Edit by edit: a nanobody against a polyketide cyclase

The target here is a polyketide cyclase from Planotetraspora, possibly one domain of a longer protein. The binder is a nanobody, a single antibody domain that makes most of its contacts through three loops, CDR1, CDR2 and CDR3. Nothing below was tested at the bench: the structures and the effects on binding all come from a model's predictions.

Target: MSSPSLPEPVAAYLRAKRAHDSEGLVGTLTEDAVIIDDGNRHQGADAIRAWNDEASKKVRATYDVKEVKEAGGRTLVSVEVGGDFPGSPVVLGFEFTVDGDKISALTIAP

Starting nanobody: QVQLQESGGGLVQAGGSLRLSCAASGNISSIYVIGWYRQAPGKEREFVAAIFRSGITKYADSVKGRFTISRDNAKNTVYLQMNSLKPEDTAVYYCASSETTYWGQGTQVTVSS

Structure prediction before any mutation:
């Protein structure tokens, strides 16, 4: 019996995130997708691209999936985020809402 | 790049307290994490404490319960309150962030018995 696998758009998102590929990351999202990062809201391709570009410039972080759960139409991924920063590594929760073959919402929080 | 400046070190007797300050040259509200490392003579630099933009705090096991990290975004300053100090806390303390690429001079903390 295998563990639950990531929905394809979630796997593609994480590949793009690991590669620091903002265009690839936006390609996994619906047109009106919303990402909430520590309560800060980013909506739509331009805002999300800018957010990811800034984050990558500040820290070339690594992302290591530790746990995946499916609940209520959402995919909850525990991700260990590492990098050259105090308190590294840190585990954050990535809660994805998938709409068809794309991501419509993501919340990143502890 | 935001520059960080450490201050508040000094000589203190064991059991005493000190508060270190990490003053930033710019807005710290957008910085994902700020924290402290320390280095004693002949030893490697070690993590002490961090505060994340989300409000999460992390501490090295050796300081849990004695040290408290906090921040004041209006003053662009992160504080390390060090209570119940021990001689093994003697070190140069360095402030760093997720955006820091070089170490500053640090601030010396000396705890006498």
């Amino acid at each position: 019996m295998s563990s639950p696998s990531l929905p394809e758009p979630v796997a593609a998102y994480l590949r793009a995130k690991r590669a620091h590929d903002s265009e690839g990351l936006v390609g996994t999202l619906t047109e009106d997708a919303v990402i909430i990062d520590d309560g800060n809201r980013h909506q739509g391709a331009d805002a999300i691209r800018a957010w990811n570009d800034e984050a990558s410039k500040k820290v070339r972080a690594t992302y290591d999936v530790k746990e995946v759960k499916e609940a209520g139409g959402r995919t909850l991924v525990s991700v260990e985020v590492g990098g050259d920063f105090p308190g590294s590594p840190v585990v954050l929760g990535f809660e994805f809402t998938v709409d068809g073959d794309k991501i419509s919402a993501l919340t990143i929080a502890p | 790049q935001v520059q960080l400046q450490e201050s508040g070190g000094g000589l203190v007797q064991a059991g005493g307290s000190l508060r270190l300050s990490c003053a930033a040259s710019g807005n710290i509200s957008s910085i994902y994490v700020i924290g402290w490392y320390r280095q004693a003579p002949g030893k490697e630099r070690e993590f002490v404490a961090a505060i994340f933009r989300s409000g999460i705090t992390k501490y090295a096991d050796s300081v849990k319960g004695r040290f408290t990290i906090s921040r004041d975004n209006a003053k662009n300053t992160v504080y390390l309150q060090m209570n119940s100090l021990k001689p093994e806390d003697t070190a140069v303390y360095y402030c760093a962030s997720s955006e820091t690429t070089y170490w500053g001079q640090g601030t010396q903390v000396t705890v006498s018995s």

Residues are numbered sequentially along each chain, not by an antibody scheme.

In its modelled pose, the starting nanobody sits over a target loop running from F85 to P89. From the binder's framework, Y37 and F47 press against target P86, joined by A50 at the start of CDR2. V33 in CDR1 covers F85 and P86. Further along CDR2, F52 reaches F85 and V90, while S54 and I56 lean on P110. The binder's K58 hydrogen-bonds to the backbone of G87 and P89. Charge matters at the edges, where R53 forms salt bridges with target D37 and D38, and E99 in CDR3 pairs with the target's own K58. Y32 in CDR1 hydrogen-bonds to D37. Each design below changes one or more of the binder's residues and is compared with the baseline, the best design so far.

The first design is V33P+F52W+E99G, covering all three CDRs. Applied to the baseline, the trio is predicted to favor binding, by a clear margin. P33 still covers F85 and P86, as V33 did. W52 gives up F85 but keeps V90 and adds D38. G99 has no side chain to hold the salt bridge with target K58, and instead makes a backbone-to-backbone hydrogen bond with D84. R53 loses its salt bridges too, so the gain comes despite fewer charged pairs. Tryptophan's larger aromatic surface may help, but the three edits came together and none can be credited alone. All three are carried into the new baseline.

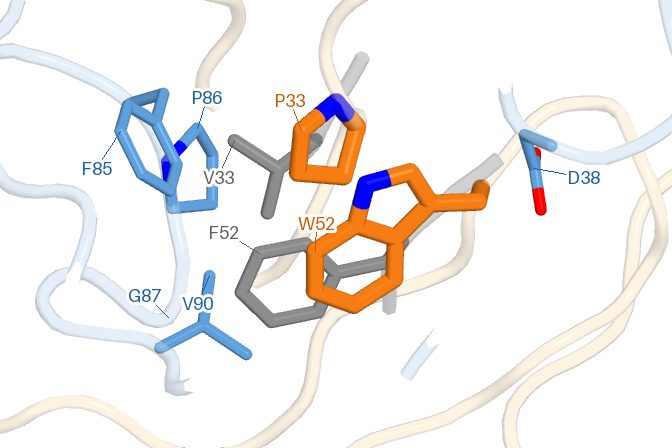
Close-up of F52W and V33P near target residues D38, F85, P86, G87 and V90, with the old side chains in gray, the new ones in orange and the target's residues in blue. Each close-up shows one of several predicted models, with close polar atoms joined by dashes; the discussion ignores those that don't recur across predictions.

Next comes Y32T+G35I+G99K. If these edits are introduced into the binder, binding to the target is predicted to weaken severely. In the baseline, Y32 now hydrogen-bonds to the backbone of target A55 and lies against A55, K58, V59 and F85. G35 only grazes P86, and G99 holds its backbone bond with D84. The model cannot place the new version with confidence, so its contacts can't be read. One possible factor is that threonine is far smaller than the tyrosine it replaces, though the edits can't be separated. The baseline stays.

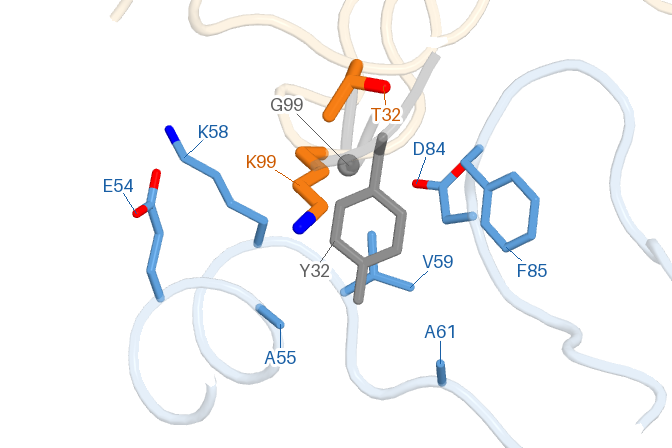
Close-up of Y32T and G99K, laid onto the earlier design's pose, near target residues K58, D84 and F85.

Another design, W52F+I56F+G99E, returns two positions to their starting residues and puts a new aromatic at 56. Its predicted outcome is no real change in affinity. F52 keeps V90 but loses D38, F56 rests on P110 just as I56 did, and E99 regains its salt bridge with target K58 in place of the backbone bond to D84. The recovered charge pair may offset what the smaller ring at 52 gives up, but a three-way edit can't show that. With no gain, the baseline is kept.

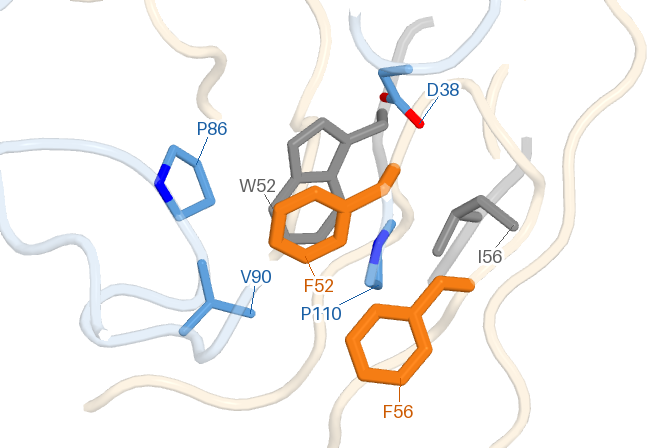
Close-up of W52F and I56F near target residues D38, P86, V90 and P110.

Y32L+P33V+I56R touches CDR1 twice and CDR2 once. Set against the target, this design is predicted to be a large regression from the baseline. Y32 had its hydrogen bond and broad packing around A55, P33 had F85 and P86, and I56 had P110. None of the replacements has a placement the model trusts. Leucine at 32 is greasy but has neither a ring nor a hydroxyl, which may be part of the problem. The separate effects of V33 and R56 stay unknown, and the design is dropped.

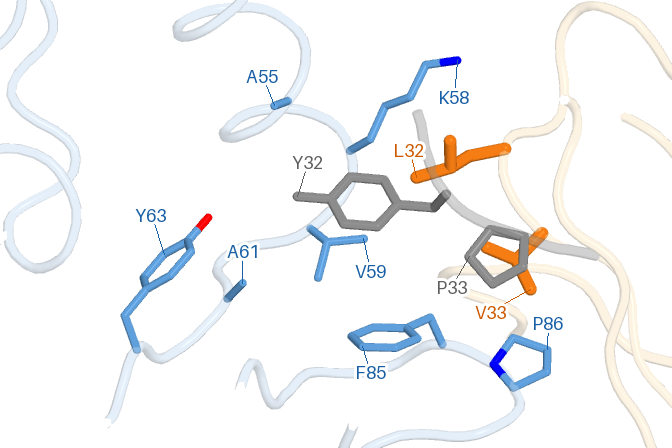
Close-up of Y32L and P33V near target residues A55, K58, V59, F85 and P86.

A single edit follows in CDR2, S54N. Binding to the target is what is examined, and the predicted result is a loss relative to the baseline. S54 hydrogen-bonds to D38. N54 touches D38 without that bond, and nearby R53 loses its hydrogen bond to N40, while W52 picks up G87. The likeliest reading is that the lost polar contacts outweigh the added packing. S54 stays for now.

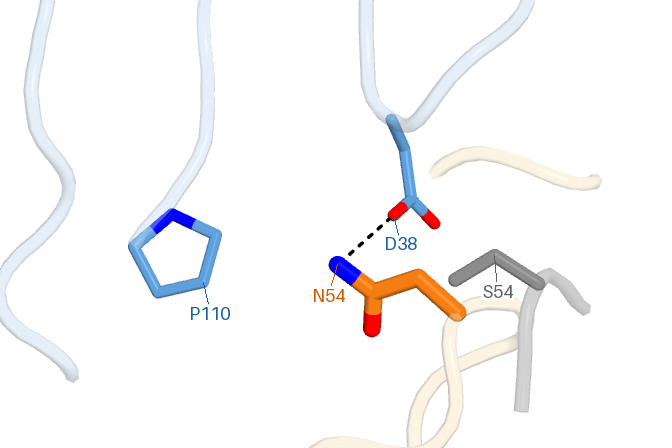
Close-up of S54N near target residues D38 and P110.

S29P+I31H changes two neighbors in CDR1. Where the pair is made, this binder's predicted affinity slips. P29 keeps the contact S29 had with target K58. I31 packed against W51, E54 and A55; H31 keeps W51 and A55, loses E54, and gains hydrogen bonds to D37 and W51. Elsewhere, the backbone of N27 lets go of target K58. With bonds both won and lost, the contacts don't clearly account for the drop. Neither edit is kept.

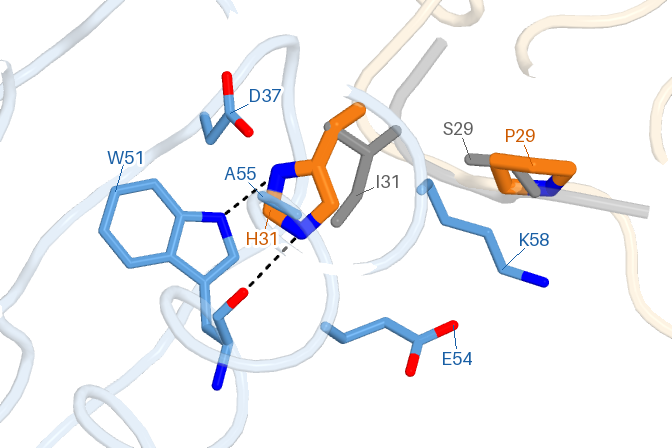
Close-up of I31H and S29P near target residues D37, W51, E54, A55 and K58.

S30N+P33L+S54H spreads across CDR1 and CDR2. Applied to the baseline, it is predicted to disfavor binding strongly. S30 makes only slight contact with N40 and E54, so the more substantial contacts at stake are P33 against F85 and P86, and S54's hydrogen bond to D38. The model finds no reliable placement for the altered binder. Leucine and histidine are both bulkier than the residues they replace, and crowding is one possible cause, but the edits are not tested apart. The baseline is unchanged.

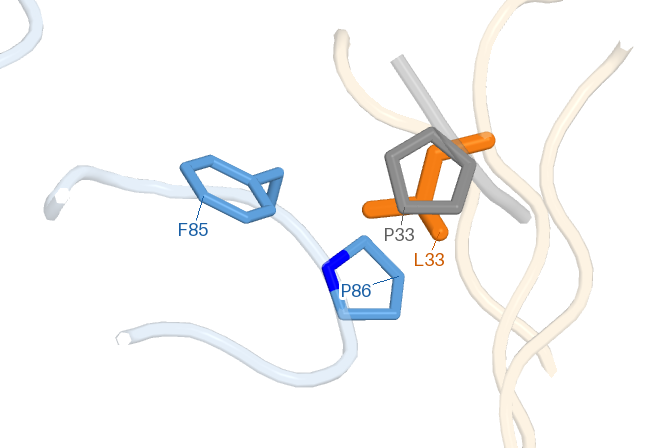
Close-up of P33L, laid onto the earlier design's pose, near target residues F85 and P86.

Y32R tests that CDR1 position by itself. If it is introduced into the binder, binding to the target is predicted to weaken. The tyrosine's hydrogen bond to the A55 backbone and its packing on A55, K58, V59 and F85 shrink to a light touch on D37 and A55. I31 also loses W51 and E54. The spot seems to reward a ring and a hydroxyl together, and arginine has neither. Y32 stays.

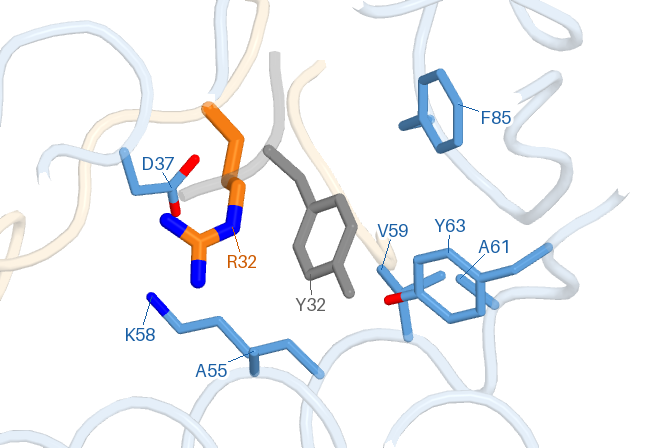
Close-up of Y32R near target residues D37, A55, K58, V59 and F85.

Y32V+A96L pairs the same position with one in CDR3. The predicted outcome is a large loss of affinity. V32 keeps only a faint contact with V59, while residue 96 grazes P86 both before and after. The visible change is therefore at 32, where valine is small and cannot hydrogen-bond through its side chain. Even so, the extra bulk of L96 could contribute in ways the contacts don't show. Both edits are discarded.

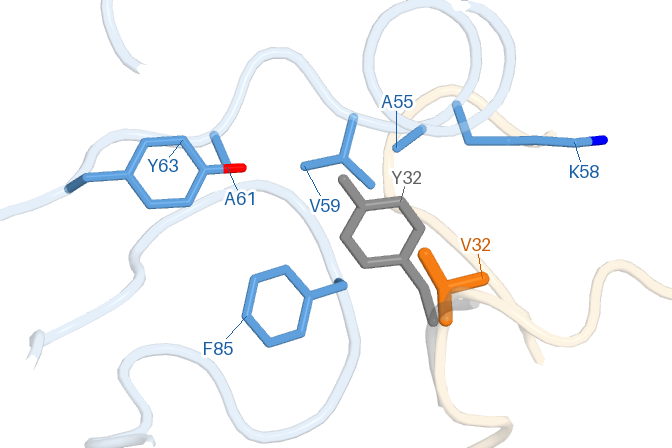
Close-up of Y32V near target residues A55, K58, V59 and F85.

I34V+S54N brings N54 back, this time with a slight trim in CDR1. Against the target, this design is predicted to be an improvement on the baseline. Residue 34 brushes P86 either way. N54 now hydrogen-bonds to D38 through its backbone and packs on P110, W52 spreads onto G87 and P110, and R53 packs on D38. In exchange, I31 loses W51 and E54, and N27 loses target K58. Since S54N alone was predicted to hurt, the gain can't be pinned on N54, and I34V was never tried alone. The pairing may simply suit a slightly different pose. Both edits join the baseline.

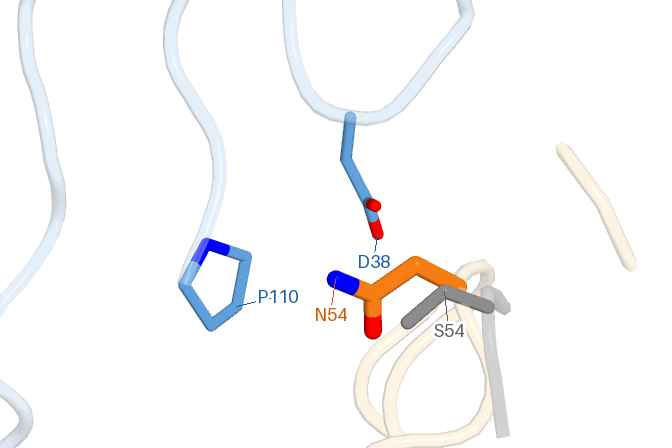
Close-up of S54N, with the old binder laid onto the new pose, near target residues D38 and P110.

K58L swaps the binder's own K58, at the end of CDR2. Binding to the target is again what is examined, and the predicted result is a severe loss relative to the baseline. K58 hydrogen-bonds to the backbone of G87 and P89 and packs on G87. L58 has no lasting contact, the whole pose shifts, and W52 and R53 lose contacts as well. Leucine's side chain cannot form hydrogen bonds, which probably explains much of it. K58 stays.

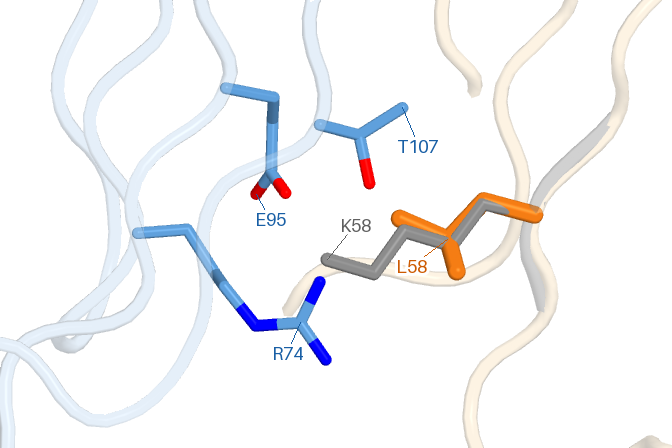
Close-up of K58L, with the old binder laid onto the new pose, near target residues R74, E95 and T107.

K58N+T100R tries a polar residue at the same place, plus an arginine in CDR3. Where these edits are made, predicted affinity drops sharply. N58 only grazes G87 and has lost the hydrogen bonds to the loop. Residue 100 touches D84 lightly in both versions. Asparagine can hydrogen-bond but is shorter than lysine, so reach may matter as much as polarity, though T100R's share is unknown. The baseline holds.

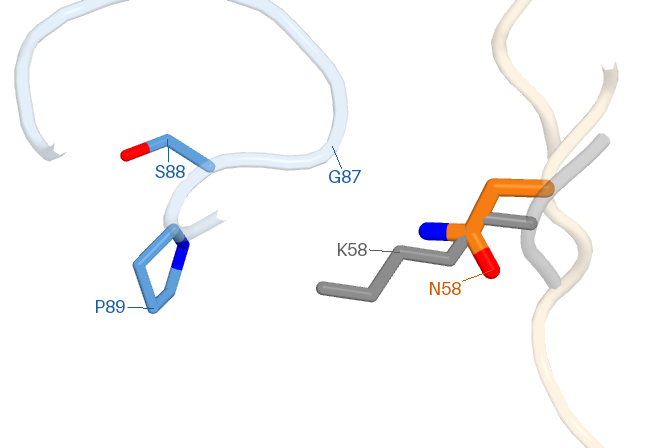
Close-up of K58N near target residues G87, S88 and P89.

Y32F+I56L+S97T makes three conservative changes. Applied to the baseline, they are predicted to disfavor binding strongly. In the current pose Y32 only brushes D38, and F32 loses even that. L56 still packs on P110, and T97 still skims P86. P33 and N54 gain contacts with P86 and D38, while W52 loses P110 and R53 loses G39. The missing hydroxyl at 32 may play a part, but these contacts don't explain so large a fall. All three edits are set aside.

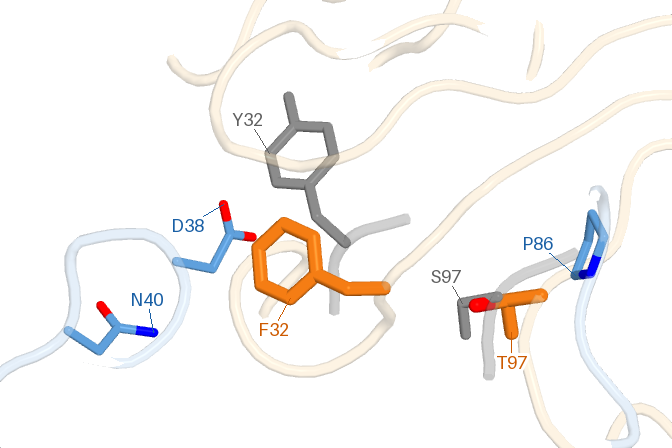
Close-up of Y32F and S97T near target residues D38, N40 and P86.

I56Y is a lone edit in CDR2. If it is introduced into the binder, binding to the target is predicted to improve. I56 packs on P110, and Y56 does the same, while W52 gains contact with F85. An aromatic ring gives the proline a broad, flat partner, which is a plausible reason for the gain. Y56 is carried forward.

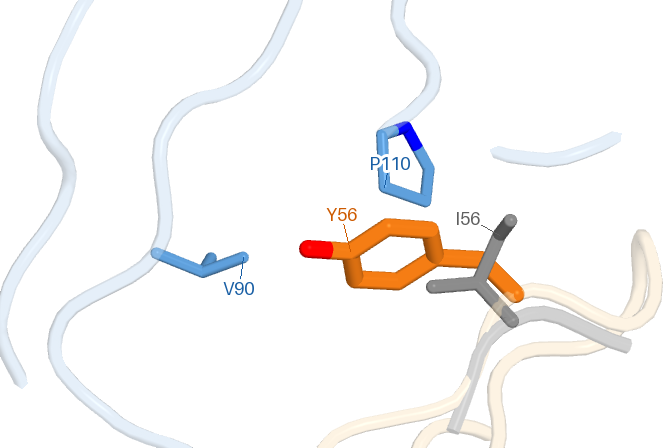
Close-up of I56Y near target residues V90 and P110.

A50M enlarges a small residue at the start of CDR2. The predicted outcome is a large loss of affinity. A50 sits snugly against P86. With methionine there, the model no longer settles on a pose it trusts. Methionine is much larger than alanine, so the likely trouble is a lack of room. A50 stays.

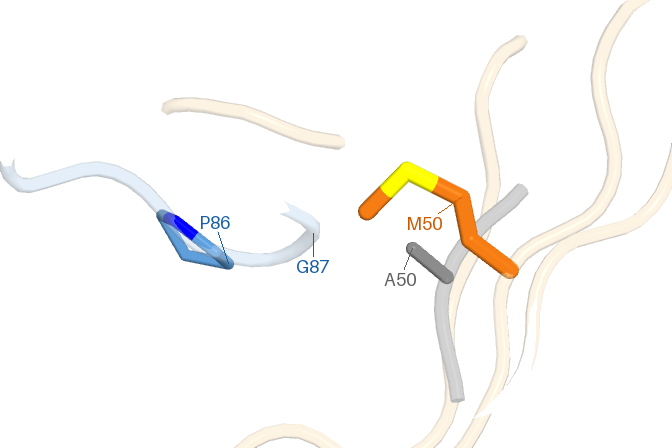
Close-up of A50M near target residues P86 and G87.

N54Y+Y56M+S97V reworks two CDR2 positions and one in CDR3. Against the target, it is predicted to be a regression from the baseline. Y54 keeps the backbone hydrogen bond to D38 but trades P110 for D38 and N40. M56 keeps P110 and adds L92 and a backbone hydrogen bond to D38. V97 skims P86 as before. The losses lie with neighbors: F47 leaves P86, and W52 leaves F85 and P110. The new bulk at 54 may disturb that packing, but the edits can't be told apart. None is kept.

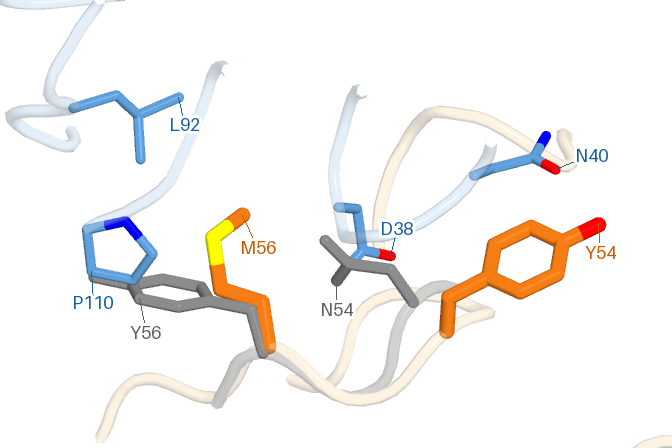
Close-up of N54Y and Y56M, with the old binder laid onto the new pose, near target residues D38, N40, L92 and P110.

W52F puts the starting residue back at 52, now as a single change. Binding to the target is what is examined, and the predicted result is a large loss relative to the baseline. W52 packs on D38, F85, G87, V90 and P110. F52 keeps only V90 and P110, and a new hydrogen bond from R53 to the D38 backbone doesn't make up for it. Phenylalanine's smaller ring probably can't cover the same surface. W52 stays.

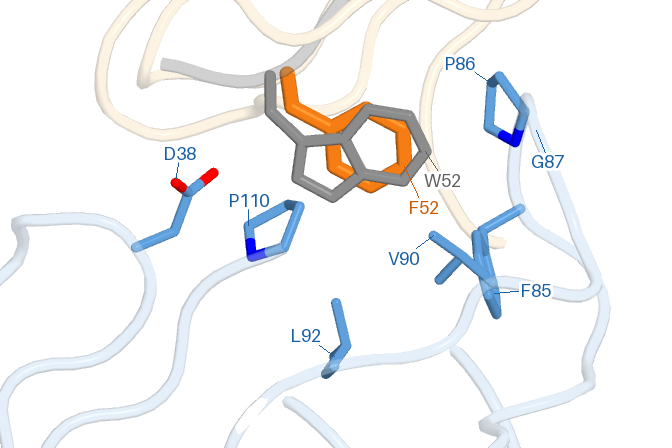
Close-up of W52F near target residues D38, F85, G87, V90 and P110.

The best design is therefore the starting nanobody with V33P, I34V, F52W, S54N, I56Y and E99G, and it is predicted to bind far better than the start.

Final nanobody: QVQLQESGGGLVQAGGSLRLSCAASGNISSIYPVGWYRQAPGKEREFVAAIWRNGYTKYADSVKGRFTISRDNAKNTVYLQMNSLKPEDTAVYYCASSGTTYWGQGTQVTVSS

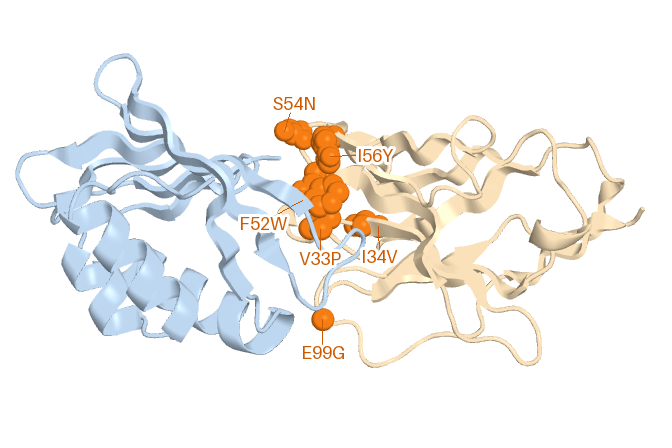
The whole final complex, with the target in pale blue, the binder in pale orange and the side chains that differ from the start as orange spheres.

What does this target want from a binder? The predictions favor a nanobody that covers the F85 to P89 loop and reaches across to D38 and P110. The clearest lesson is at 52, where a large aromatic pays off. Tryptophan touches five target residues in the final model, and phenylalanine alone costs a great deal there. In the earlier baseline, though, phenylalanine came out even when paired with two other edits, so the penalty depends on context.

Position 58 wants a long side chain that can hydrogen-bond to the loop's backbone. Lysine does this, leucine alone fails badly in the predictions, and asparagine fares no better in a paired design. Position 50 wants to stay small against P86. Position 56 favors tyrosine over isoleucine beside P110; phenylalanine, leucine, methionine and arginine were tried only alongside other edits, so their own effects are unsettled.

Position 32 is best left as tyrosine. Arginine alone is predicted to hurt, and every combination that replaced the tyrosine did badly, even though its contacts thin out in the later pose. Proline at 33 and asparagine at 54 belong to the best design, but the evidence for each is tied to its companions, and asparagine at 54 looked harmful on its own in the earlier baseline. At 99, glycine's backbone bond to D84 and glutamate's salt bridge with target K58 both appear in workable designs, while lysine was tried only in a combination that fared badly.

The things to avoid are extra bulk at 50, a shorter or greasy side chain at 58, a smaller ring at 52 and the loss of tyrosine at 32.